Biochemist: The target is a DUF4298 domain-containing protein from Streptococcus: MLPDDKKYIEELEAKYDQFKPKLDQLQTSLEVMQAAYQDYIDLRNFYASPKWFDMQEQDYQDVKCGILSQDQLYDLIGQHNHILGELLALSSQMYKHL

The starting design is an 87-residue minibinder: HKLSPLGKKELHQRHLEKIELIDMAWIIALIVIPAVAKPNFKELGKKAKREGLTPEQIRKESGQVVGEAIEQGVKVFRKLEAEILAQ

The two are predicted to dock like this:
């Protein structure tokens, strides 16, 4: 093998070893999110419902109920909608390199 | 210092209003994407006929048209998002 060709392929192999695990992690994360997406639907619907406010007025000491805080579900929904933008931005790059 | 019951209700209402505005911003971005893509595909079609582009060249340039349109939609969304969150 020519020395310059050996160096070139070694550099590409290093890039493959670095990139492949990142792509695998993305694939797994997307599958997990798709499988769990009903939980997001339920939480978003709860926050938008009159039930959230009705329950927030109750005495809920000694109960794990951070989703009744003013900000926790708001922040979750905000993060979800921001991630939609990140997915579209990545999709744009992917289309540009088909 | 805790918010009064009226203050808590008002904050929750403002949160829901911001969520609705962000949702609308995504609908606007969705409309921008085809509005950008359609004229650029028309220009690609003219170029393909004029220059005799191969199927491979058309595929590559079509990907560029789609990618640019999505990028413009995301830019519109990000601008609207920043304005809404600054309220």
């Amino acid at each position: 093998m020519l020395p310059d060709d050996k160096k070139y392929i070694e550099e590409l192999e290093a890039k493959y070893d670095q990139f492949k695990p990142k792509l695998d992690q993305l694939q797994t994360s997307l599958e997990v999110m798709q499988a769990a997406y009903q939980d997001y639907i339920d939480l978003r619907n709860f926050y938008a419902s009159p039930k959230w406010f009705d329950m927030q007025e109750q005495d809920y000491q000694d109960v794990k109920c951070g989703i009744l805080s003013q900000d926790q579900l708001y922040d979750l929904i905000g993060q979800h909608n921001h991630i939609l933008g990140e997915l579209l931005a990545l999709s744009s790059q992917m289309y540009k390199h088909l | 210092h805790k918010l009064s019951p009226l203050g808590k209700k008002e904050l929750h209402q403002r949160h829901l209003e911001k969520i609705e505005l962000i949702d609308m911003a995504w609908i606007i971005a969705l409309i921008v994407i085809p509005a950008v893509a359609k004229p650029n595909f028309k220009e690609l079609g003219k170029k393909a006929k004029r220059e005799g582009l191969t199927p491979e060249q058309i595929r590559k340039e079509s990907g560029q048209v789609v990618g640019e349109a999505i990028e413009q939609g995301v830019k519109v969304f990000r601008k609207l998002e920043a304005e809404i969150l600054a309220q």

How does it sit?

Structural biologist: All structures and binding changes here are computed, with no measurement to confirm them. On the binder's first helix, His12 and His15 hydrogen-bond to target Tyr47, Leu16 and Ile19 pack around that ring, and Trp26 lies against target Leu84, Gly85 and Leu88. The second helix runs along target Leu88, Ser92 and Tyr95, with salt bridges to target Glu86 and Lys96. Each design makes swaps in the best binder so far, the reference.

Biochemist: Does the design with p.Lys8Thr, p.His12Met, p.Trp26Asn and p.Val74Trp outperform the starting reference?

Structural biologist: No, it is predicted to underperform badly. It cannot be placed reliably, so its contacts are unknown. Methionine cannot reproduce binder His12's hydrogen bonds, and tryptophan at 74 may crowd target Leu88, but no single swap can be blamed.

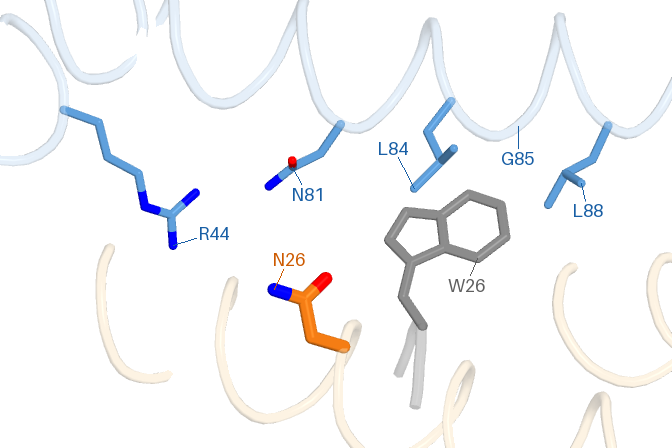
Binder p.Trp26Asn overlaid on the earlier pose near target Asn81, Leu84 and Leu88, with the old side chain gray, the new orange and target residues blue. The close-ups each come from a single predicted structure, whose polar contacts are dashed; the text follows the consensus of the predictions, so the two can differ.

Biochemist: Better, worse or tie for p.Lys8Gly, p.Lys18Tyr, p.Gly63Phe and p.Arg78Met?

Structural biologist: Far worse, by prediction. The new rings pack against target Tyr74, Tyr95 and Leu98, but binder position 8 largely releases target Gln70, and position 78 trades its salt bridge with target Glu86 for contact with His82 and Gly85. Those losses, or glycine loosening the helix, may outweigh the added packing.

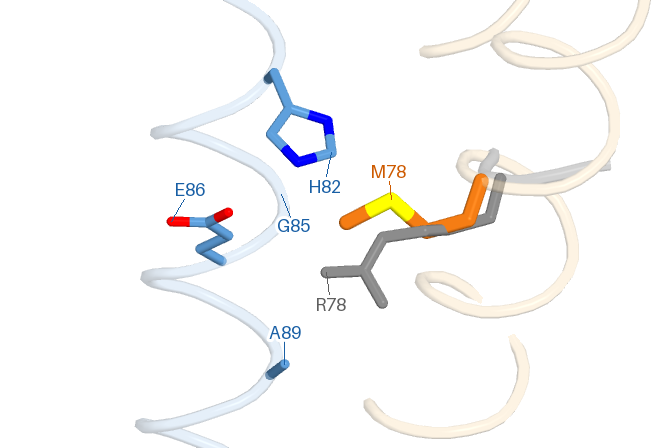
Binder p.Arg78Met beside target His82, Gly85 and Glu86.

Biochemist: Is it correct to say that p.Trp26Leu outperforms the reference?

Structural biologist: Yes, it is predicted to bind better, and becomes the reference. Leucine gives up the hydrogen bond to target Asn81's backbone and rests against Asn81 and Leu84. Meanwhile binder Val74 reaches target Ala89, binder Phe77 meets target Gly85, and binder Glu81 hydrogen-bonds to target His82. The smaller side chain probably lets the second helix settle in.

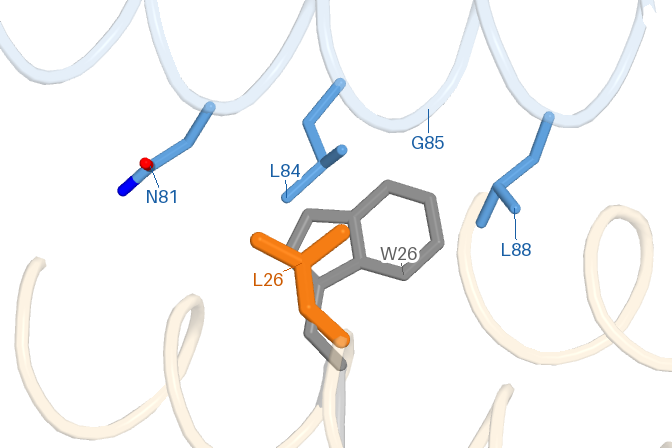
Binder p.Trp26Leu beside target Asn81, Leu84, Gly85 and Leu88.

Biochemist: Does p.Ile22Val outperform this reference?

Structural biologist: No, they are predicted to perform alike, so isoleucine stays. Both side chains touch target Asn81, suggesting the extra carbon adds little.

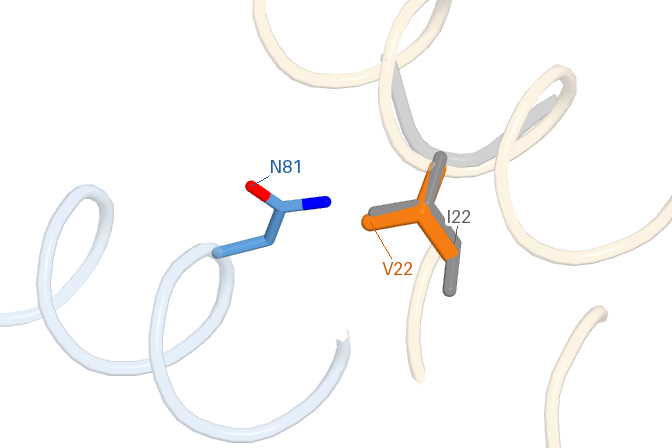
Binder p.Ile22Val beside target Asn81.

Biochemist: How would you tag p.Glu68Asp: better, worse or tie?

Structural biologist: A computed tie, so it is not kept. Glutamate only grazes target Lys96, whereas aspartate forms a salt bridge with it, and binder Lys8 gains a backbone hydrogen bond to target Gln70. Competition from water may limit what such polar contacts contribute.

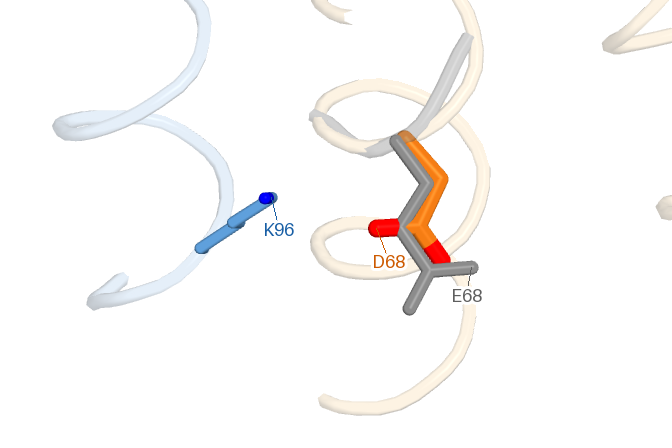
Binder p.Glu68Asp beside target Lys96.

Biochemist: Is it true that p.Lys9Arg, p.Leu16Pro, p.Ile22Val and p.Gly67Phe together beat the reference?

Structural biologist: No, predicted binding is far worse, with no dependable placement. In the reference, binder Leu16 covers target Tyr47 and Ala48, and binder Gly67 makes a backbone hydrogen bond to target Ser92. Proline could disrupt the first helix and phenylalanine could block the second's close approach, though neither is tested alone.

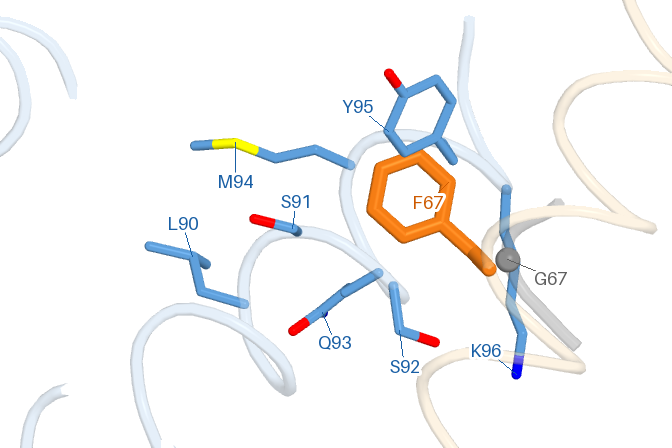
Binder p.Gly67Phe overlaid on the earlier pose near target Ser92, Tyr95 and Lys96.

Biochemist: Does p.Asp23Gly outperform the reference?

Structural biologist: No, modelled binding is about equal, and the reference stands. The salt bridge to target Arg44 and hydrogen bond to target Asn81 disappear, as does binder Ile22's contact with that asparagine. These interactions appear dispensable here.

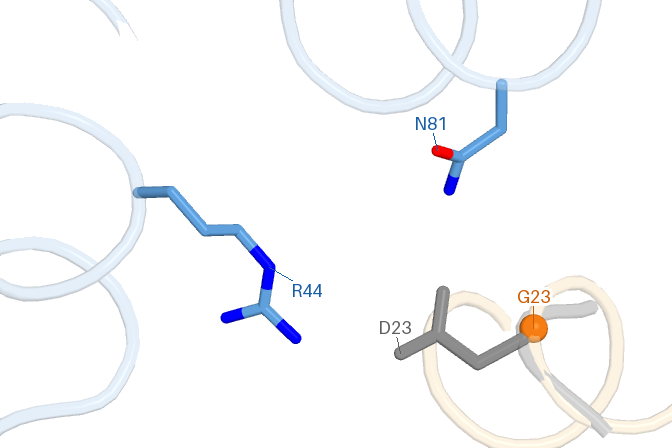
Binder p.Asp23Gly near target Arg44 and Asn81.

Biochemist: Better, worse or tie for p.Lys9Leu with p.Val66Ile?

Structural biologist: A predicted tie, and neither is retained. Binder position 9 still leans on target Phe53, and 66 on target Tyr95. Leucine presumably supplies the same nonpolar contact as lysine's hydrocarbon stem.

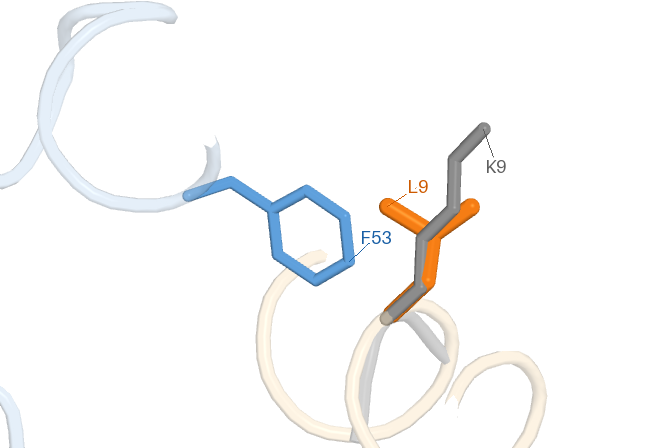
Binder p.Lys9Leu beside target Phe53.

Biochemist: Is it correct that p.Lys8Glu, p.Leu16Asp, p.Ile70Asp and p.Val74Ile together improve on the reference?

Structural biologist: No, the design is computed to fall far behind, and no convincing complex emerges. Binder Leu16 normally packs against target Tyr47 and Ala48, and binder Ile70 against target Leu88, Ser92 and Tyr95. Burying carboxylates on both patches would be costly, a likely but unproven explanation.

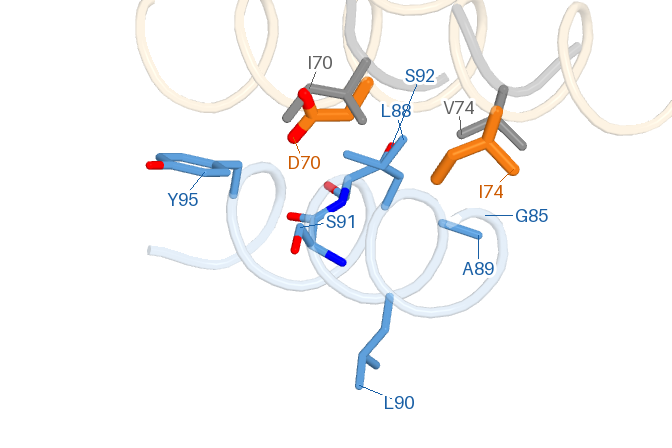
Binder p.Ile70Asp and p.Val74Ile overlaid on the earlier pose near target Leu88, Ala89, Ser92 and Tyr95.

Biochemist: Does p.His15Leu with p.Glu68Leu outperform the reference?

Structural biologist: No, it is predicted to underperform by a wide margin. Binder His15 nestles among target Tyr47, Asp71 and Tyr74, hydrogen-bonding to target Tyr47 and the Gln70 backbone. Leucine keeps only the Tyr74 contact. Losing that network is the likelier cause, although binder Leu68, now against target Lys96, may contribute.

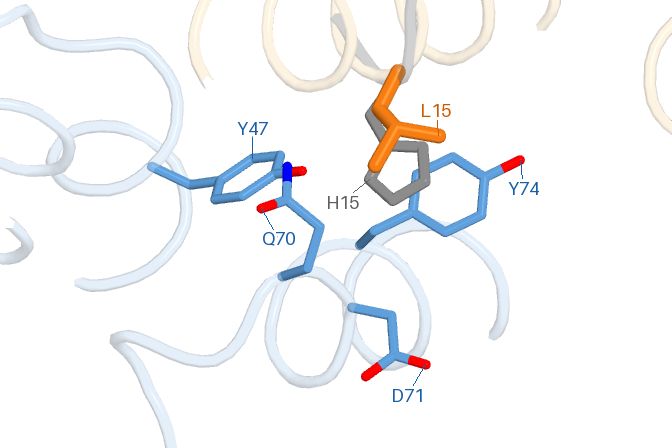
Binder p.His15Leu among target Tyr47, Gln70, Asp71 and Tyr74.

Biochemist: Which tag fits p.Glu20Ala: better, worse or tie?

Structural biologist: Tie is the prediction, leaving the reference unchanged. Neither side chain makes lasting contact with the target, so there is probably little to gain or lose.

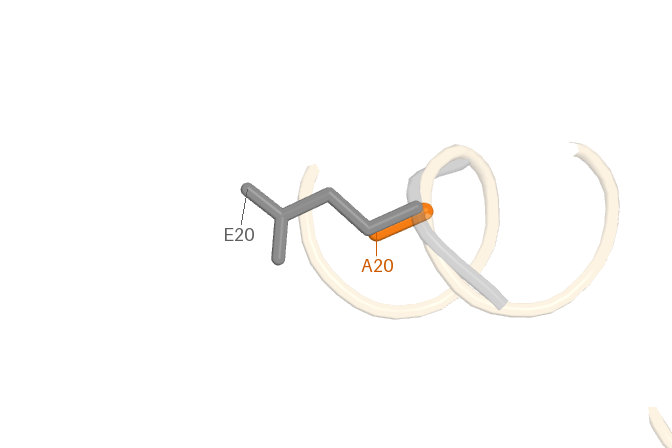
Binder p.Glu20Ala, with no target residue close enough to draw.

Biochemist: Is it fair to say that p.Glu71Gln outperforms the reference?

Structural biologist: No, predicted performance is on par, and glutamate stays. The salt bridge to target Lys96 becomes a hydrogen bond, so a neutral polar partner seems sufficient.

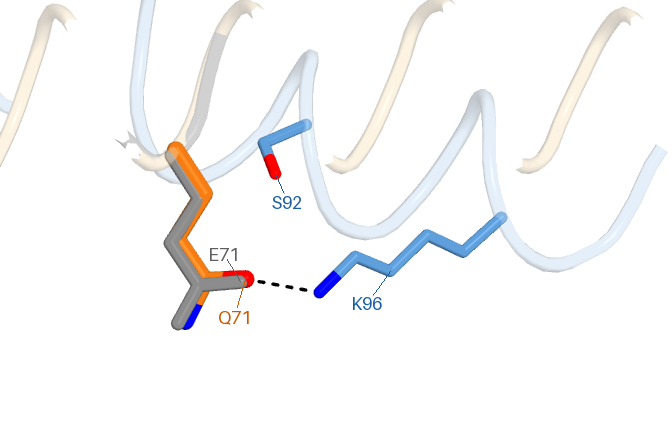
Binder p.Glu71Gln beside target Ser92 and Lys96.

Biochemist: Does the design with p.Glu17Arg, p.Arg59Lys, p.Glu68Asp and p.Ile70Leu outperform the reference?

Structural biologist: Yes, it is predicted to, and all four swaps carry forward. Binder Leu70 keeps target Ser92 and Tyr95 while exchanging Leu88 for Ser91, and binder Asp68 forms a salt bridge with target Lys96. Binder position 17 still has no steady contact, and 59 still just brushes target Leu98. Since p.Glu68Asp alone ties, a better fit at 70 is plausible, but the gain belongs to the set.

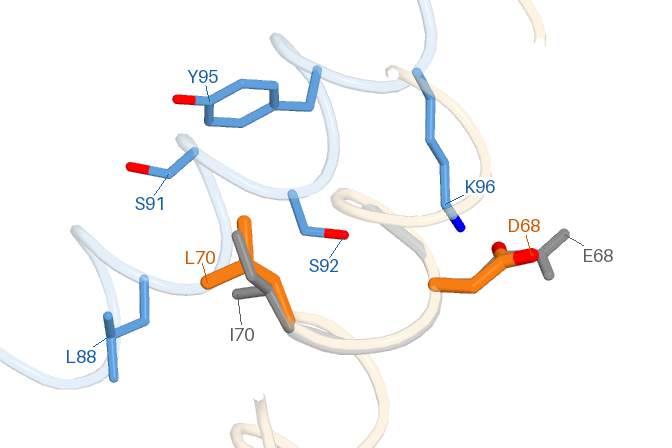
Binder p.Ile70Leu and p.Glu68Asp beside target Leu88, Ser91, Ser92, Tyr95 and Lys96.

Biochemist: Better, worse or tie for p.Leu16Phe with p.Glu71Arg?

Structural biologist: Much worse, as modelled. Binder Phe16 keeps target Ala48 but loses Tyr47. Binder His15 also lets go of that tyrosine, and binder Lys18 leaves target Tyr74. Arginine at 71 forfeits the salt bridge to target Lys96 and merely skims Ser92. The bulky ring may displace the first helix while like charges repel at the second.

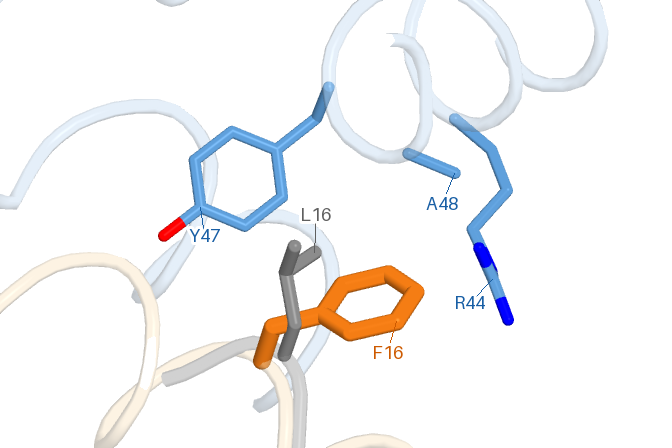
Binder p.Leu16Phe near target Arg44, Tyr47 and Ala48.

Biochemist: Is it correct that p.Lys9Arg with p.Leu11Ser beats the reference?

Structural biologist: No, expected binding is on par, so neither is kept. Binder Arg9 stays on target Phe53 and adds a salt bridge to target Glu57, while binder His15 gains a hydrogen bond to target Asp71. Serine, though, loses most of leucine's contact with target Gln70. The changes may cancel, or each may matter little.

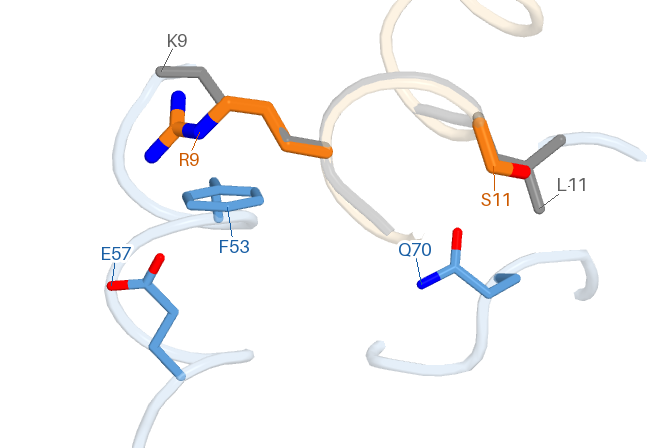
Binder p.Lys9Arg and p.Leu11Ser near target Phe53, Glu57 and Gln70.

Biochemist: Does p.His12Tyr with p.His15Val outperform the reference?

Structural biologist: No, it is predicted to underperform heavily. Binder Tyr12 hydrogen-bonds to the target backbone at Tyr47 and Ser49 and adds contact with target Phe53, as does binder Lys8. Binder Val15 still touches target Tyr47 and Tyr74. However, both hydrogen bonds to the Tyr47 side chain vanish, along with the one to target Gln70, and binder Leu11, Leu16 and Lys18 lose contacts. The histidines may be seating this whole stretch of helix.

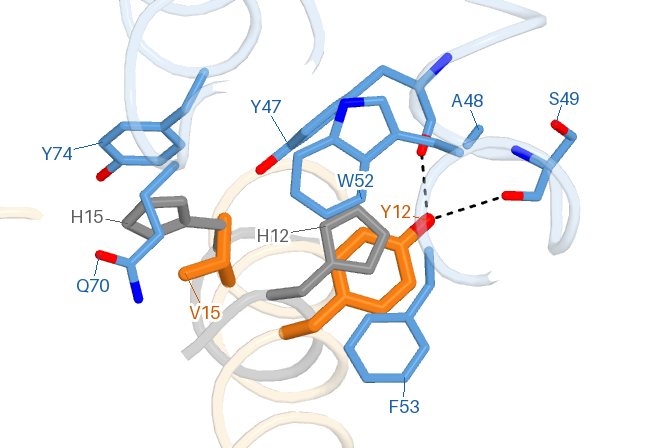
Binder p.His12Tyr and p.His15Val among target Tyr47, Ser49, Trp52, Phe53, Gln70 and Tyr74.

Biochemist: What tag goes on p.Asp23Glu with p.Pro34Phe: better, worse or tie?

Structural biologist: Better, by prediction, and both join the reference. Binder Asp23 at this stage only hydrogen-bonds to target Asn81, whereas the longer glutamate forms a salt bridge with target Arg44. Position 34 has no steady target contact either way, though replacing proline may stabilize the helix. With glycine tolerated at 23 earlier, the salt bridge cannot simply take the credit.

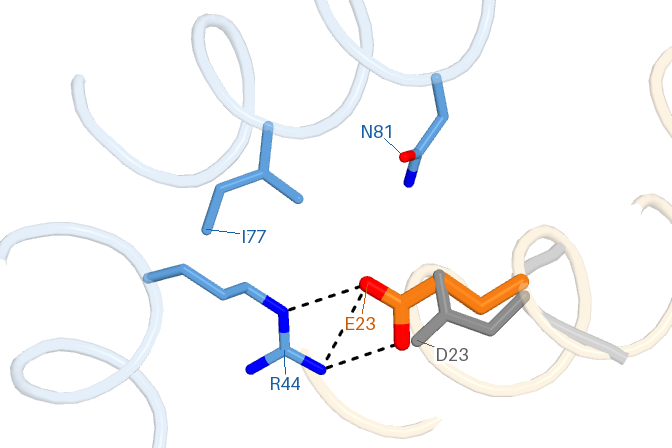
Binder p.Asp23Glu near target Arg44, Ile77 and Asn81.

Biochemist: Is it true that p.His15Tyr with p.Glu71Met outperforms the reference?

Structural biologist: No, computed performance is level, and the reference holds. Binder Tyr15 loses histidine's hydrogen bonds but makes one to target Asp71 and packs against target Gln70 and Tyr74. Binder Met71 trades the salt bridge with target Lys96 for contact with Ser92. A polar aromatic ring at 15 may provide what leucine and valine cannot, although each comes with another swap.

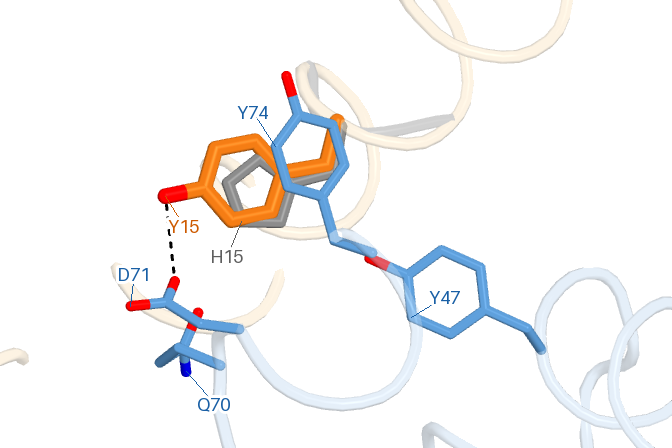
Binder p.His15Tyr among target Tyr47, Gln70, Asp71 and Tyr74.

Biochemist: Which design is best overall?

Structural biologist: The one carrying p.Glu17Arg, p.Asp23Glu, p.Trp26Leu, p.Pro34Phe, p.Arg59Lys, p.Glu68Asp and p.Ile70Leu. It has a confidently modelled interface and is predicted to bind far better than the start. Its sequence is: HKLSPLGKKELHQRHLRKIELIEMALIIALIVIFAVAKPNFKELGKKAKREGLTPEQIKKESGQVVGDALEQGVKVFRKLEAEILAQ

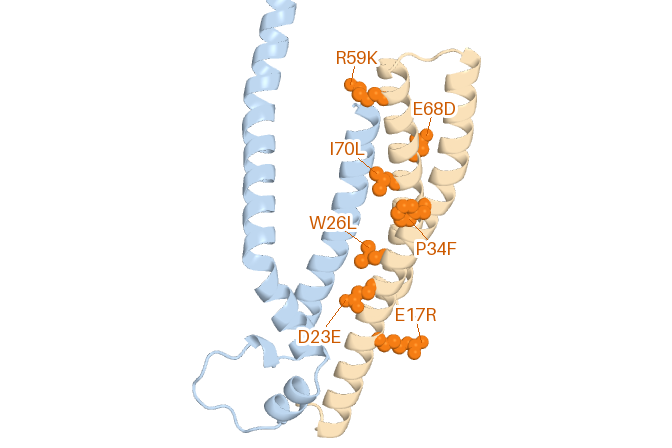
The final complex, with the target pale blue, the binder pale orange and side chains that differ from the start as orange spheres.

Biochemist: So what does this target want from a binder?

Structural biologist: On the first helix, the predictions favor hydrogen-bonding rings around target Tyr47 and Tyr74: histidine at binder position 12, and histidine or possibly tyrosine at 15. Binder Leu16 and Ile19 supply the neighboring nonpolar packing, and leucine is preferred to tryptophan at 26, the only gain traced to one swap.

On the second helix, they favor keeping binder Gly67 close to target Ser92, with aliphatic side chains at 70 and 74 along the target surface from Leu88 to Tyr95. The best design also pairs binder Glu23 with target Arg44, binder Asp68 and Glu71 with target Lys96, and binder Arg78 with target Glu86, though the salt bridges from 23, 68 and 71 individually seem to add little.

Judging from combined swaps, the things to avoid are aliphatic residues at 15, proline, aspartate or a bulky ring at 16, bulk at 67, an acid at 70 and a positive charge facing target Lys96.